# Fitting a minibinder to a MarR family regulator

A surface that mixes oily patches with charged side chains poses a double problem: a binder has to cover the hydrocarbon without crowding it or leaving the nearby charges poorly partnered. The target here, a MarR family transcriptional regulator from Fulvivirgaceae, presented such a surface to an 88-residue minibinder with three helices.

Target sequence: MLYSIRDVYRIKNIDIEPNWHFVFLILKDHKTRTMSEMAEAFQLSQPAVVKIINKMKKRGYIDIVQDGHDNRKRQLRLSKKAVDLLPMFETIWSAGQLSIRQMLQDNEQFLAELESLEQQLQHKSFNERILTNLKCQEK

Starting binder: SEKEKETIEEFLATQLRLNLQIEDIFEKNPELTPEEAGIVVLLYVARFVAFAFRVGKENGISKEIVLQQIDSFILFALDDLKQHIDSQ

Structure prediction before any mutation:
Amino acid sequence: MLYSIRDVYRIKNIDIEPNWHFVFLILKDHKTRTMSEMAEAFQLSQPAVVKIINKMKKRGYIDIVQDGHDNRKRQLRLSKKAVDLLPMFETIWSAGQLSIRQMLQDNEQFLAELESLEQQLQHKSFNERILTNLKCQEK
Amino acid sequence: SEKEKETIEEFLATQLRLNLQIEDIFEKNPELTPEEAGIVVLLYVARFVAFAFRVGKENGISKEIVLQQIDSFILFALDDLKQHIDSQ
């Protein structure tokens, strides 16, 4: 059975979703950002970011901070609940990262082969390679 | 340092973006076999590995930090894979 961080969350009664990890870390250390700044930071559409942020807000992990009179410039930040729980989340995430490193046995050659595969795909896509080889077979 | 902090934010942003792409592929293709889904994840891991080594080198990020970001991406990509397999 494949390992899942969701199983750890369930065992410890933690009500976060795995991909919120990146949002927690972007807002860590009392950072605030508007929704537009979040979308720019993640290079995502604003609707995609709004979907994630609204789920996190509904679960009590994100607060809106009023910044003057313009509601469109409202700042998002981690709530007190999120700040209080973040050290426990980071402990779990660090244990998960260590587990991945252990499973890979610090095999730098494996990572280098993955890098090489991606560089080959960027150089000539798989589809381009198939089409080129089909042309050679037709000759 | 400020440059290191900006680069770490770029790592985090890229990881979320790629994770959402994996989730979208699995949502739109629920019939993918475990082997096919594993190949999708492998290719996304390769993409992040290449990105992380390049950006880390360009910005003087320690190898330890780069490897931690790679371990993080793999950890969460494996969760996407497990969710797909378990939904079958």
């Amino acid at each position: 059975m494949l390992y899942s961080i969701r199983d750890v969350y369930r065992i410890k009664n933690i009500d976060i979703e795995p991909n919120w990890h990146f949002v927690f870390l972007i807002l860590k250390d009392h950072k605030t950002r508007t929704m537009s700044e979040m979308a720019e930071a993640f290079q995502l559409s604003q609707p995609a970011v709004v979907k994630i942020i609204n789920k996190m807000k509904k679960r009590g992990y994100i607060d809106i901070v009023q910044d003057g009179h313009d509601n469109r410039k409202r700042q998002l930040r981690l709530s007190k609940k999120a700040v209080d729980l973040l050290p426990m989340f980071e402990t779990i995430w660090s244990a998960g990262q260590l587990s991945i490193r252990q499973m890979l046995q610090d095999n730098e050659q494996f990572l280098a082969e993955l890098e090489s595969l991606e560089q080959q795909l960027q150089h000539k896509s798989f589809n381009e390679r198939i089409l080129t080889n089909l042309k050679c077979q037709e000759k | 340092s400020e440059k290191e902090k900006e680069t770490i934010e770029e790592f985090l942003a890229t990881q979320l973006r790629l994770n959402l792409q994996i989730e979208d592929i699995f949502e739109k293709n629920p019939e993918l076999t475990p082997e096919e889904a594993g190949i999708v994840v492998l290719l996304y891991v390769a993409r992040f590995v290449a990105f992380a080594f390049r950006v880390g080198k360009e910005n003087g990020i320690s190898k330890e930090i780069v490897l931690q970001q790679i371990d993080s991406f793999i950890l969460f990509a494996l969760d996407d894979l497990k969710q797909h397999i378990d939904s079958q």

All structures and binding effects described here were predicted by computation, and none was measured. Each candidate was built from and compared with the template, meaning the best design up to that point. Substitutions always refer to the binder.

## 1. A46L

Ala46, in the binder's second helix, rested against target Leu114. With leucine there, the candidate scored far below the template. Leu46 reached both Leu114 and Leu117 of the target, but binder Arg47, Val49 and Ala50 lost their packing against target Glu118, Leu111 and Glu115, respectively. The larger side chain probably wedged the helices apart.

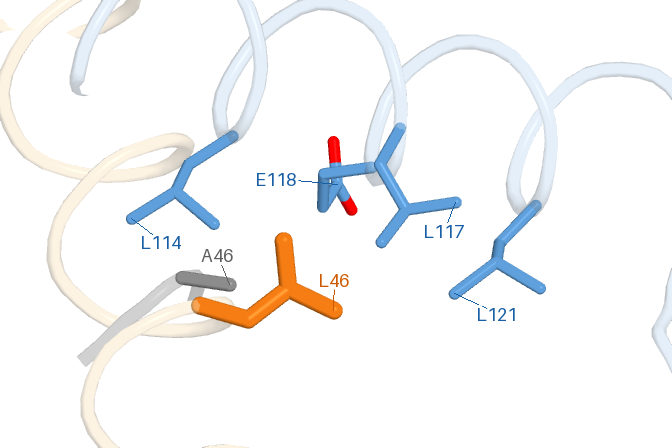
A46L with target Leu114, Leu117, Glu118 and Leu121, showing the old side chain in gray, the new one in orange and target residues in blue. Dashes in these pictures mark polar contacts in a single prediction; the text goes by what most predictions agree on, which may be fewer bonds.

## 2. Q68E

In the binder's third helix, Gln68 only grazed target Gln97 and Arg101. Glutamate left the score essentially unchanged. Its contacts were equally faint, and although binder Ser72 gained a hydrogen bond to target His21, the new charge formed no salt bridge with the nearby arginine.

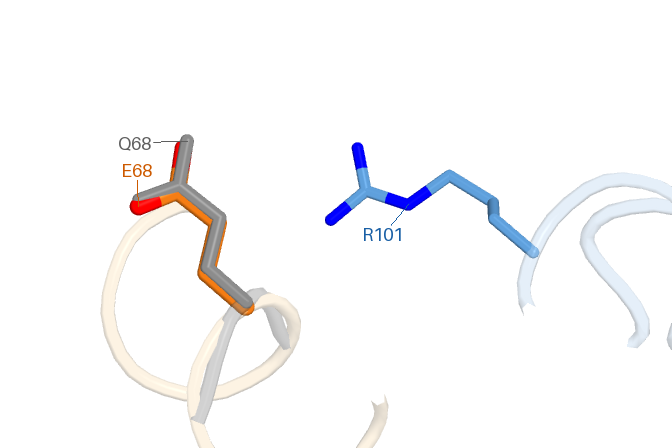
Q68E beside target Arg101.

## 3. L12A/R47E/F76M

Binder Leu12 lay against target Leu25 and Ile26, Arg47 formed a salt bridge with target Glu118, and Phe76 covered target Ile5, Pro18, His21 and Phe22. The triple substitution scored far below the template.

Ala12 touched target Phe22 and Leu25 but not Ile26, Met76 let go of target Ile5, and Glu47 scarcely met target Glu118. Thinner packing and the replacement of an ion pair with like charges were both plausible costs, though their shares could not be separated.

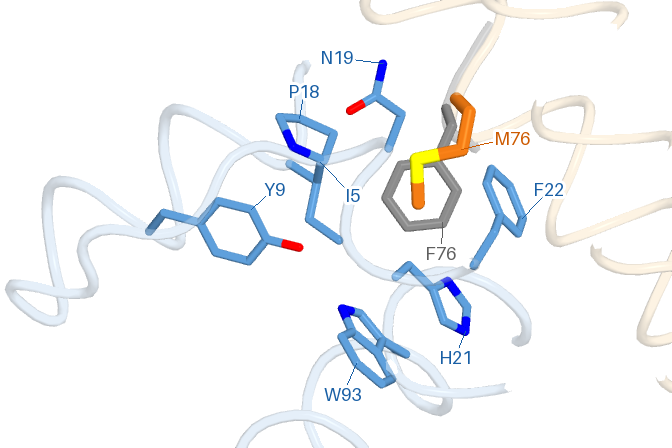
F76M among target Ile5, Pro18, His21, Phe22 and neighboring residues.

## 4. I74L

Binder Ile74 packed against target Ile100. Its isomer, leucine, scored about level with the template. That contact survived, while binder Asp79 slipped off target Pro18. Either branching pattern apparently suited this hydrophobic spot.

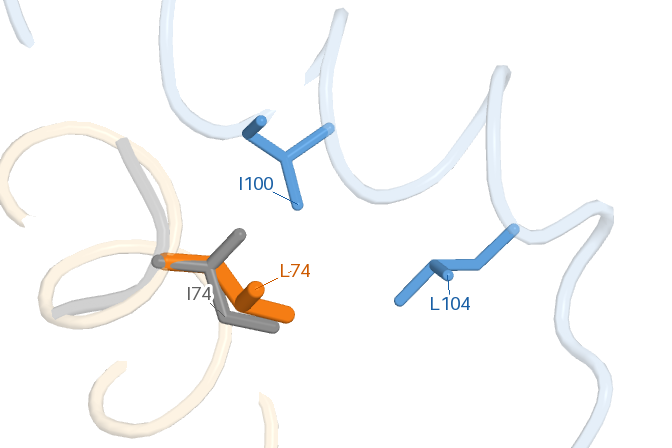
I74L near target Ile100 and Leu104.

## 5. L43V/A46I/L78M

Binder Leu43 brushed target Leu117 and Leu121, Ala46 sat on target Leu114, and Leu78 lightly touched target Tyr3 and Ile100. This candidate scored below the template.

Val43 had no steady partner, Met78 remained marginal, and Ile46 met target Glu118 instead of Leu114. Binder Leu67 gained packing on target Glu108, but binder Arg47 and Ala50 lost packing as they had with A46L. That resemblance suggested crowding at position 46, without isolating it.

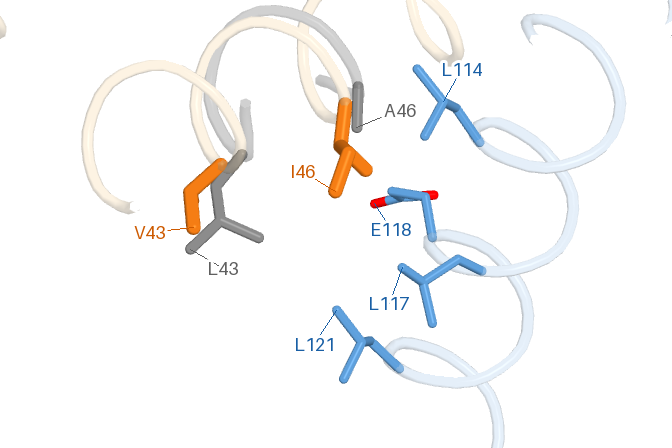
A46I and L43V facing target Leu114, Leu117, Glu118 and Leu121.

## 6. E23D

Glu23, in the binder's first helix, hydrogen-bonded to target Asn19. Shortening it to aspartate made no appreciable difference to the score. Asp23 hardly reached its former partner, while binder Ser72 picked up a hydrogen bond to target His21. Either the original bond was worth little or the new one offset its loss.

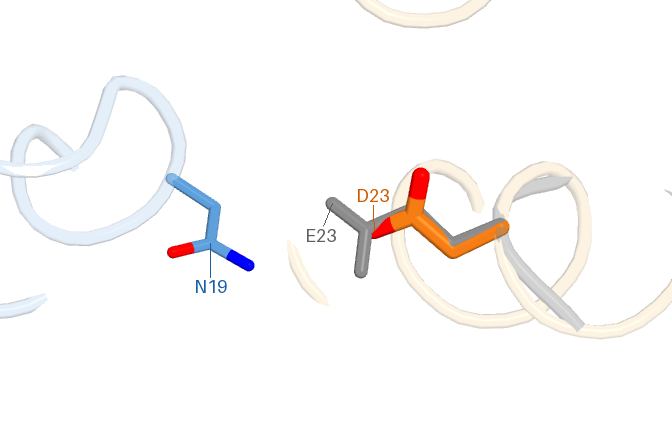
E23D beside target Asn19.

## 7. S72T

Binder Ser72 leaned on target Gln97. The threonine candidate scored above the template and replaced it. Thr72 hydrogen-bonded to target Gln97 and packed against target His21. Threonine adds a methyl group while retaining a hydroxyl, which probably let it serve a polar partner and a ring surface together.

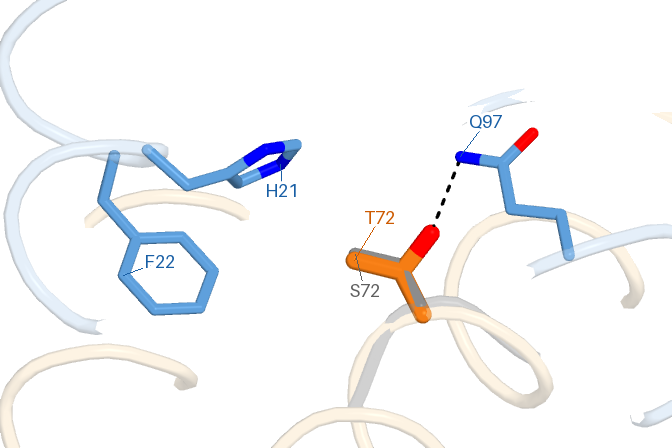
S72T with target His21, Phe22 and Gln97.

## 8. A46F

This substitution put an aromatic ring in place of binder Ala46, the small neighbor of target Leu114. The score fell below the template's. Phe46 contacted target Leu117 instead, and binder Arg47 lost both its packing and its salt bridge with target Glu118. A few contacts formed elsewhere, but extra bulk again seemed to disturb the seating of the second helix.

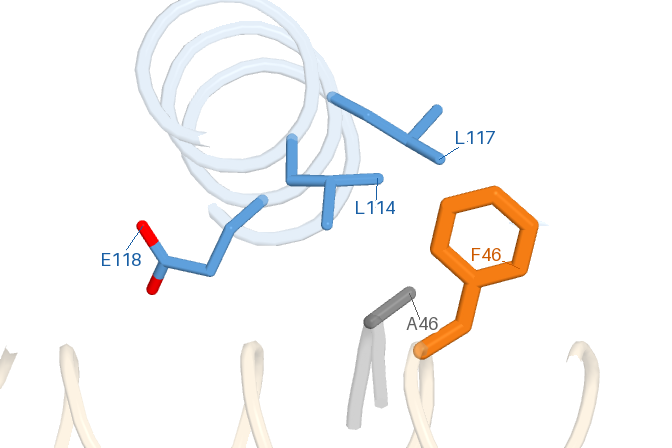
A46F facing target Leu114, Leu117 and Glu118.

## 9. L16Y

Binder Leu16 nestled among target Asn19, Phe22, Phe42, Leu44 and Ile52. Tyrosine scored below the template. It kept those partners and added target Val23, yet binder Arg17 lost its hydrogen bond to target Gln43 and its packing on Leu44, and binder Thr72 left target His21. The larger, more polar side chain may have fitted only by displacing its neighbors.

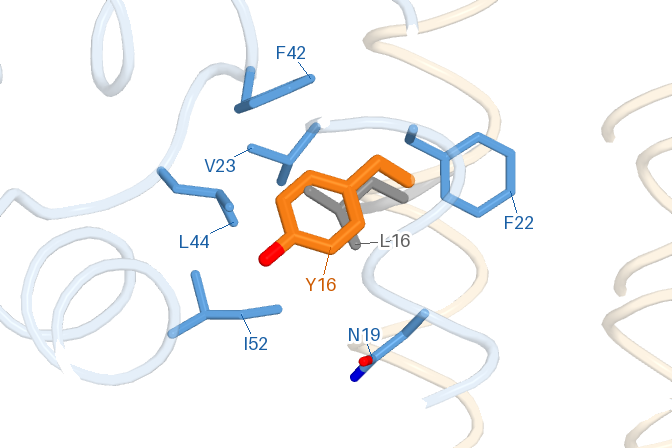
L16Y surrounded by target Asn19, Phe22, Val23, Phe42, Leu44 and Ile52.

## 10. R17Q/L67K/D71Y

Binder Arg17 hydrogen-bonded to target Gln43 and the Phe42 backbone, and also touched Leu44. Binder Leu67 lay against target Arg101, while binder Asp71 formed a salt bridge with that arginine and packed on target Gln97 and Ile100. Together, the substitutions scored above the template, and all three were carried forward.

Gln17 preserved the backbone bond. Lys67 formed salt bridges with target Asp106 and Glu108, despite lying near the like charge of Arg101. Tyr71 spread across target Ile100, Arg101, Leu104 and Leu111 and hydrogen-bonded to Asp106. Target Arg101 found a new ionic partner in binder Glu64. Broader packing and reorganized charge pairs probably helped, but no single substitution could be credited.

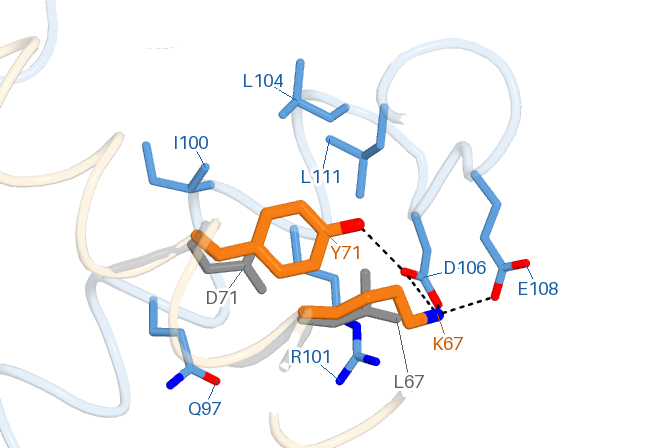
D71Y and L67K with target Ile100, Arg101, Leu104, Asp106, Glu108 and Leu111.

## 11. R47K

Binder Arg47 packed against target Glu118 and formed a salt bridge with it. Lysine scored on a par with the template. Both interactions persisted, suggesting that a positive charge on a long side chain was sufficient.

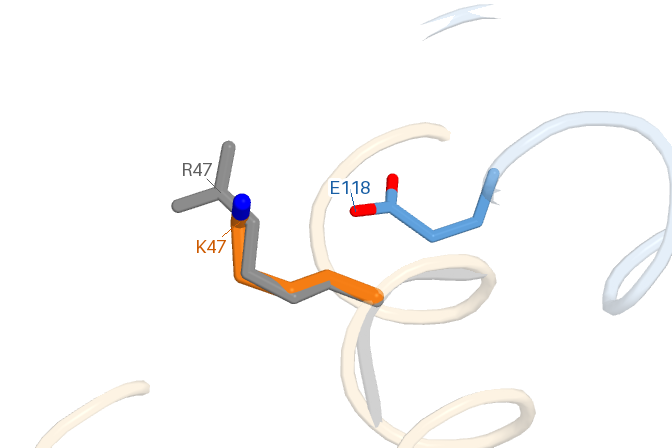
R47K opposite target Glu118.

## 12. F53R

The ring of binder Phe53 lay on target Leu111 and Glu115. An arginine here neither raised nor lowered the score appreciably. Arg53 gave up target Leu111 but made salt bridges with target Glu108 and Glu115, so the ionic gain may have balanced the hydrophobic loss.

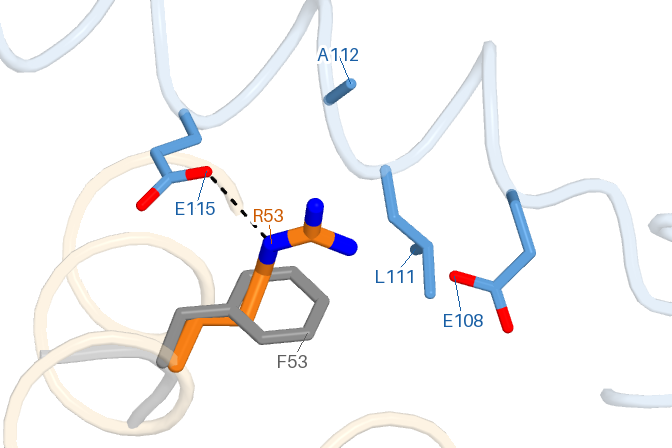
F53R near target Glu108, Leu111, Ala112 and Glu115.

## 13. L75A

Binder Leu75 spanned target Ile5, Gly96 and Ile100. Trimmed to alanine, the candidate scored below the template. Of those partners only Ile100 remained, probably leaving a hydrophobic hollow underfilled. Binder Asp79 shifted its contacts, binder Thr72 left target His21, and even the distant salt bridge from binder Arg47 to target Glu118 disappeared.

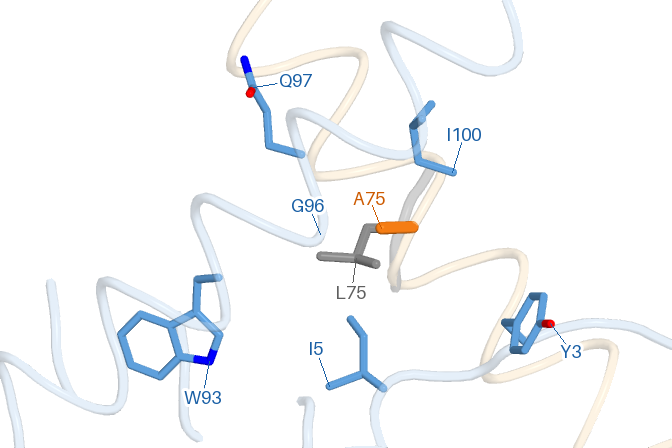
L75A among target Tyr3, Ile5, Trp93, Gly96, Gln97 and Ile100.

## 14. S1G

Ser1, at the binder's amino terminus, had no lasting contact with the target. The glycine version scored much like the template. It made no steady contact either, consistent with a position outside the interface.

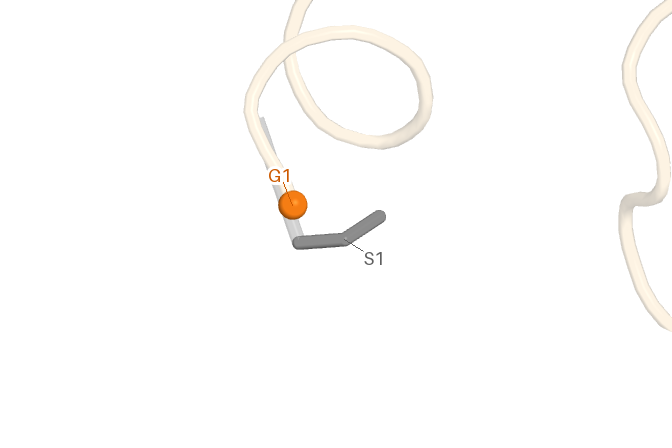
S1G, with no target residue close enough to be drawn.

## 15. N19L

The binder's Asn19 hydrogen-bonded to the target's identically numbered Asn19. Leucine lifted the score above the template's, and this candidate became the template. Leu19 packed on target Phe22, as binder Leu12 now also did, and binder Asp79 and Lys82 gained contacts with target Ser4 and Tyr3, respectively. Covering the aromatic ring was probably worth more than a hydrogen bond that water could also supply.

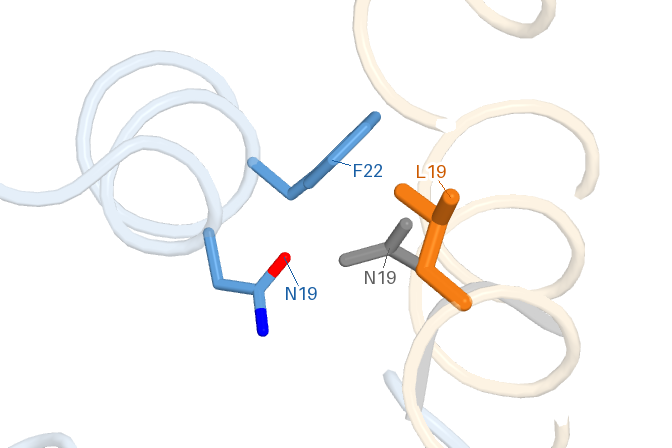
N19L beside target Asn19 and Phe22.

## 16. R47K

Lysine was tried again in place of binder Arg47, still paired with target Glu118 in the updated template. The two designs scored about the same. Lys47 retained the packing and the salt bridge, so the two cations again appeared interchangeable.

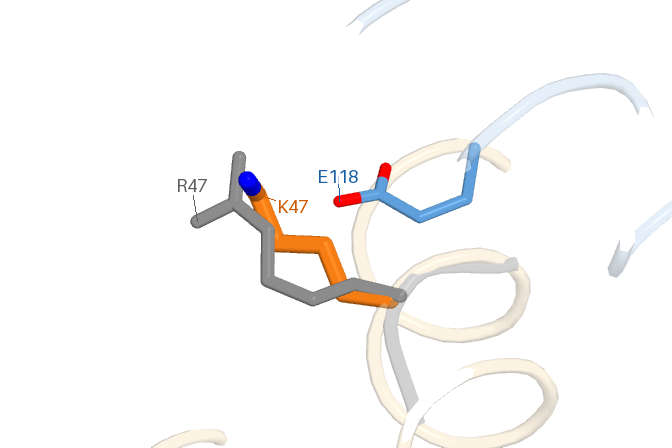
R47K with target Glu118.

## The resulting design

The best design was candidate 15, carrying R17Q/N19L/L67K/D71Y/S72T. It scored far above the starting binder, and its interface was predicted with confidence.

Final binder: SEKEKETIEEFLATQLQLLLQIEDIFEKNPELTPEEAGIVVLLYVARFVAFAFRVGKENGISKEIVKQQIYTFILFALDDLKQHIDSQ

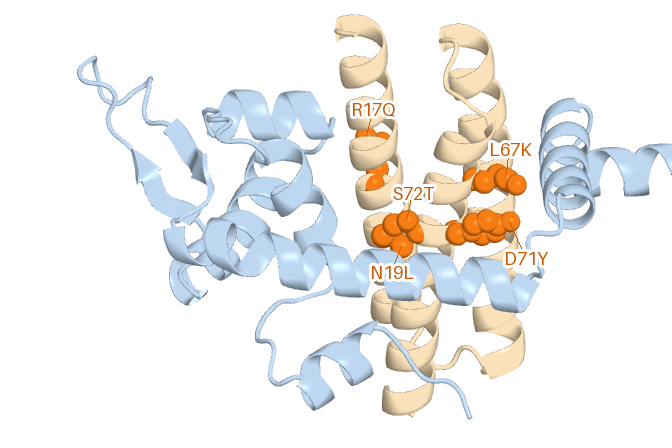
The whole final complex, with the target in pale blue, the binder in pale orange and side chains that differ from the start as orange spheres.

## What the predictions favored at this site

The predictions favored hydrophobic side chains of the right size. Binder Leu12, Leu16, Leu19 and Phe76 gathered around target Phe22, and Leu75 bridged target Ile5 and Ile100. Binder position 74 accepted isoleucine or leucine, whereas position 46 did best with alanine against target Leu114.

Mixed surfaces suited side chains with both polar and nonpolar parts. Threonine was preferred to serine at binder position 72, although its contacts were not evident in the final model. Binder Tyr71 and Lys67, favored only as a set with Gln17, engaged the target stretch from Ile100 to Leu111. Arginine or lysine at binder position 47 complemented target Glu118, and position 53 tolerated phenylalanine or arginine. Binder Glu9, Asp79 and Lys82 supplied further salt bridges, but were never varied.

The predictions argued against enlarging binder Ala46, putting tyrosine at position 16, shrinking Leu75, or combining an acid at position 47 with reduced packing at 12 and 76. Added contacts tended not to improve predicted binding when they came at the expense of the neighbors' fit.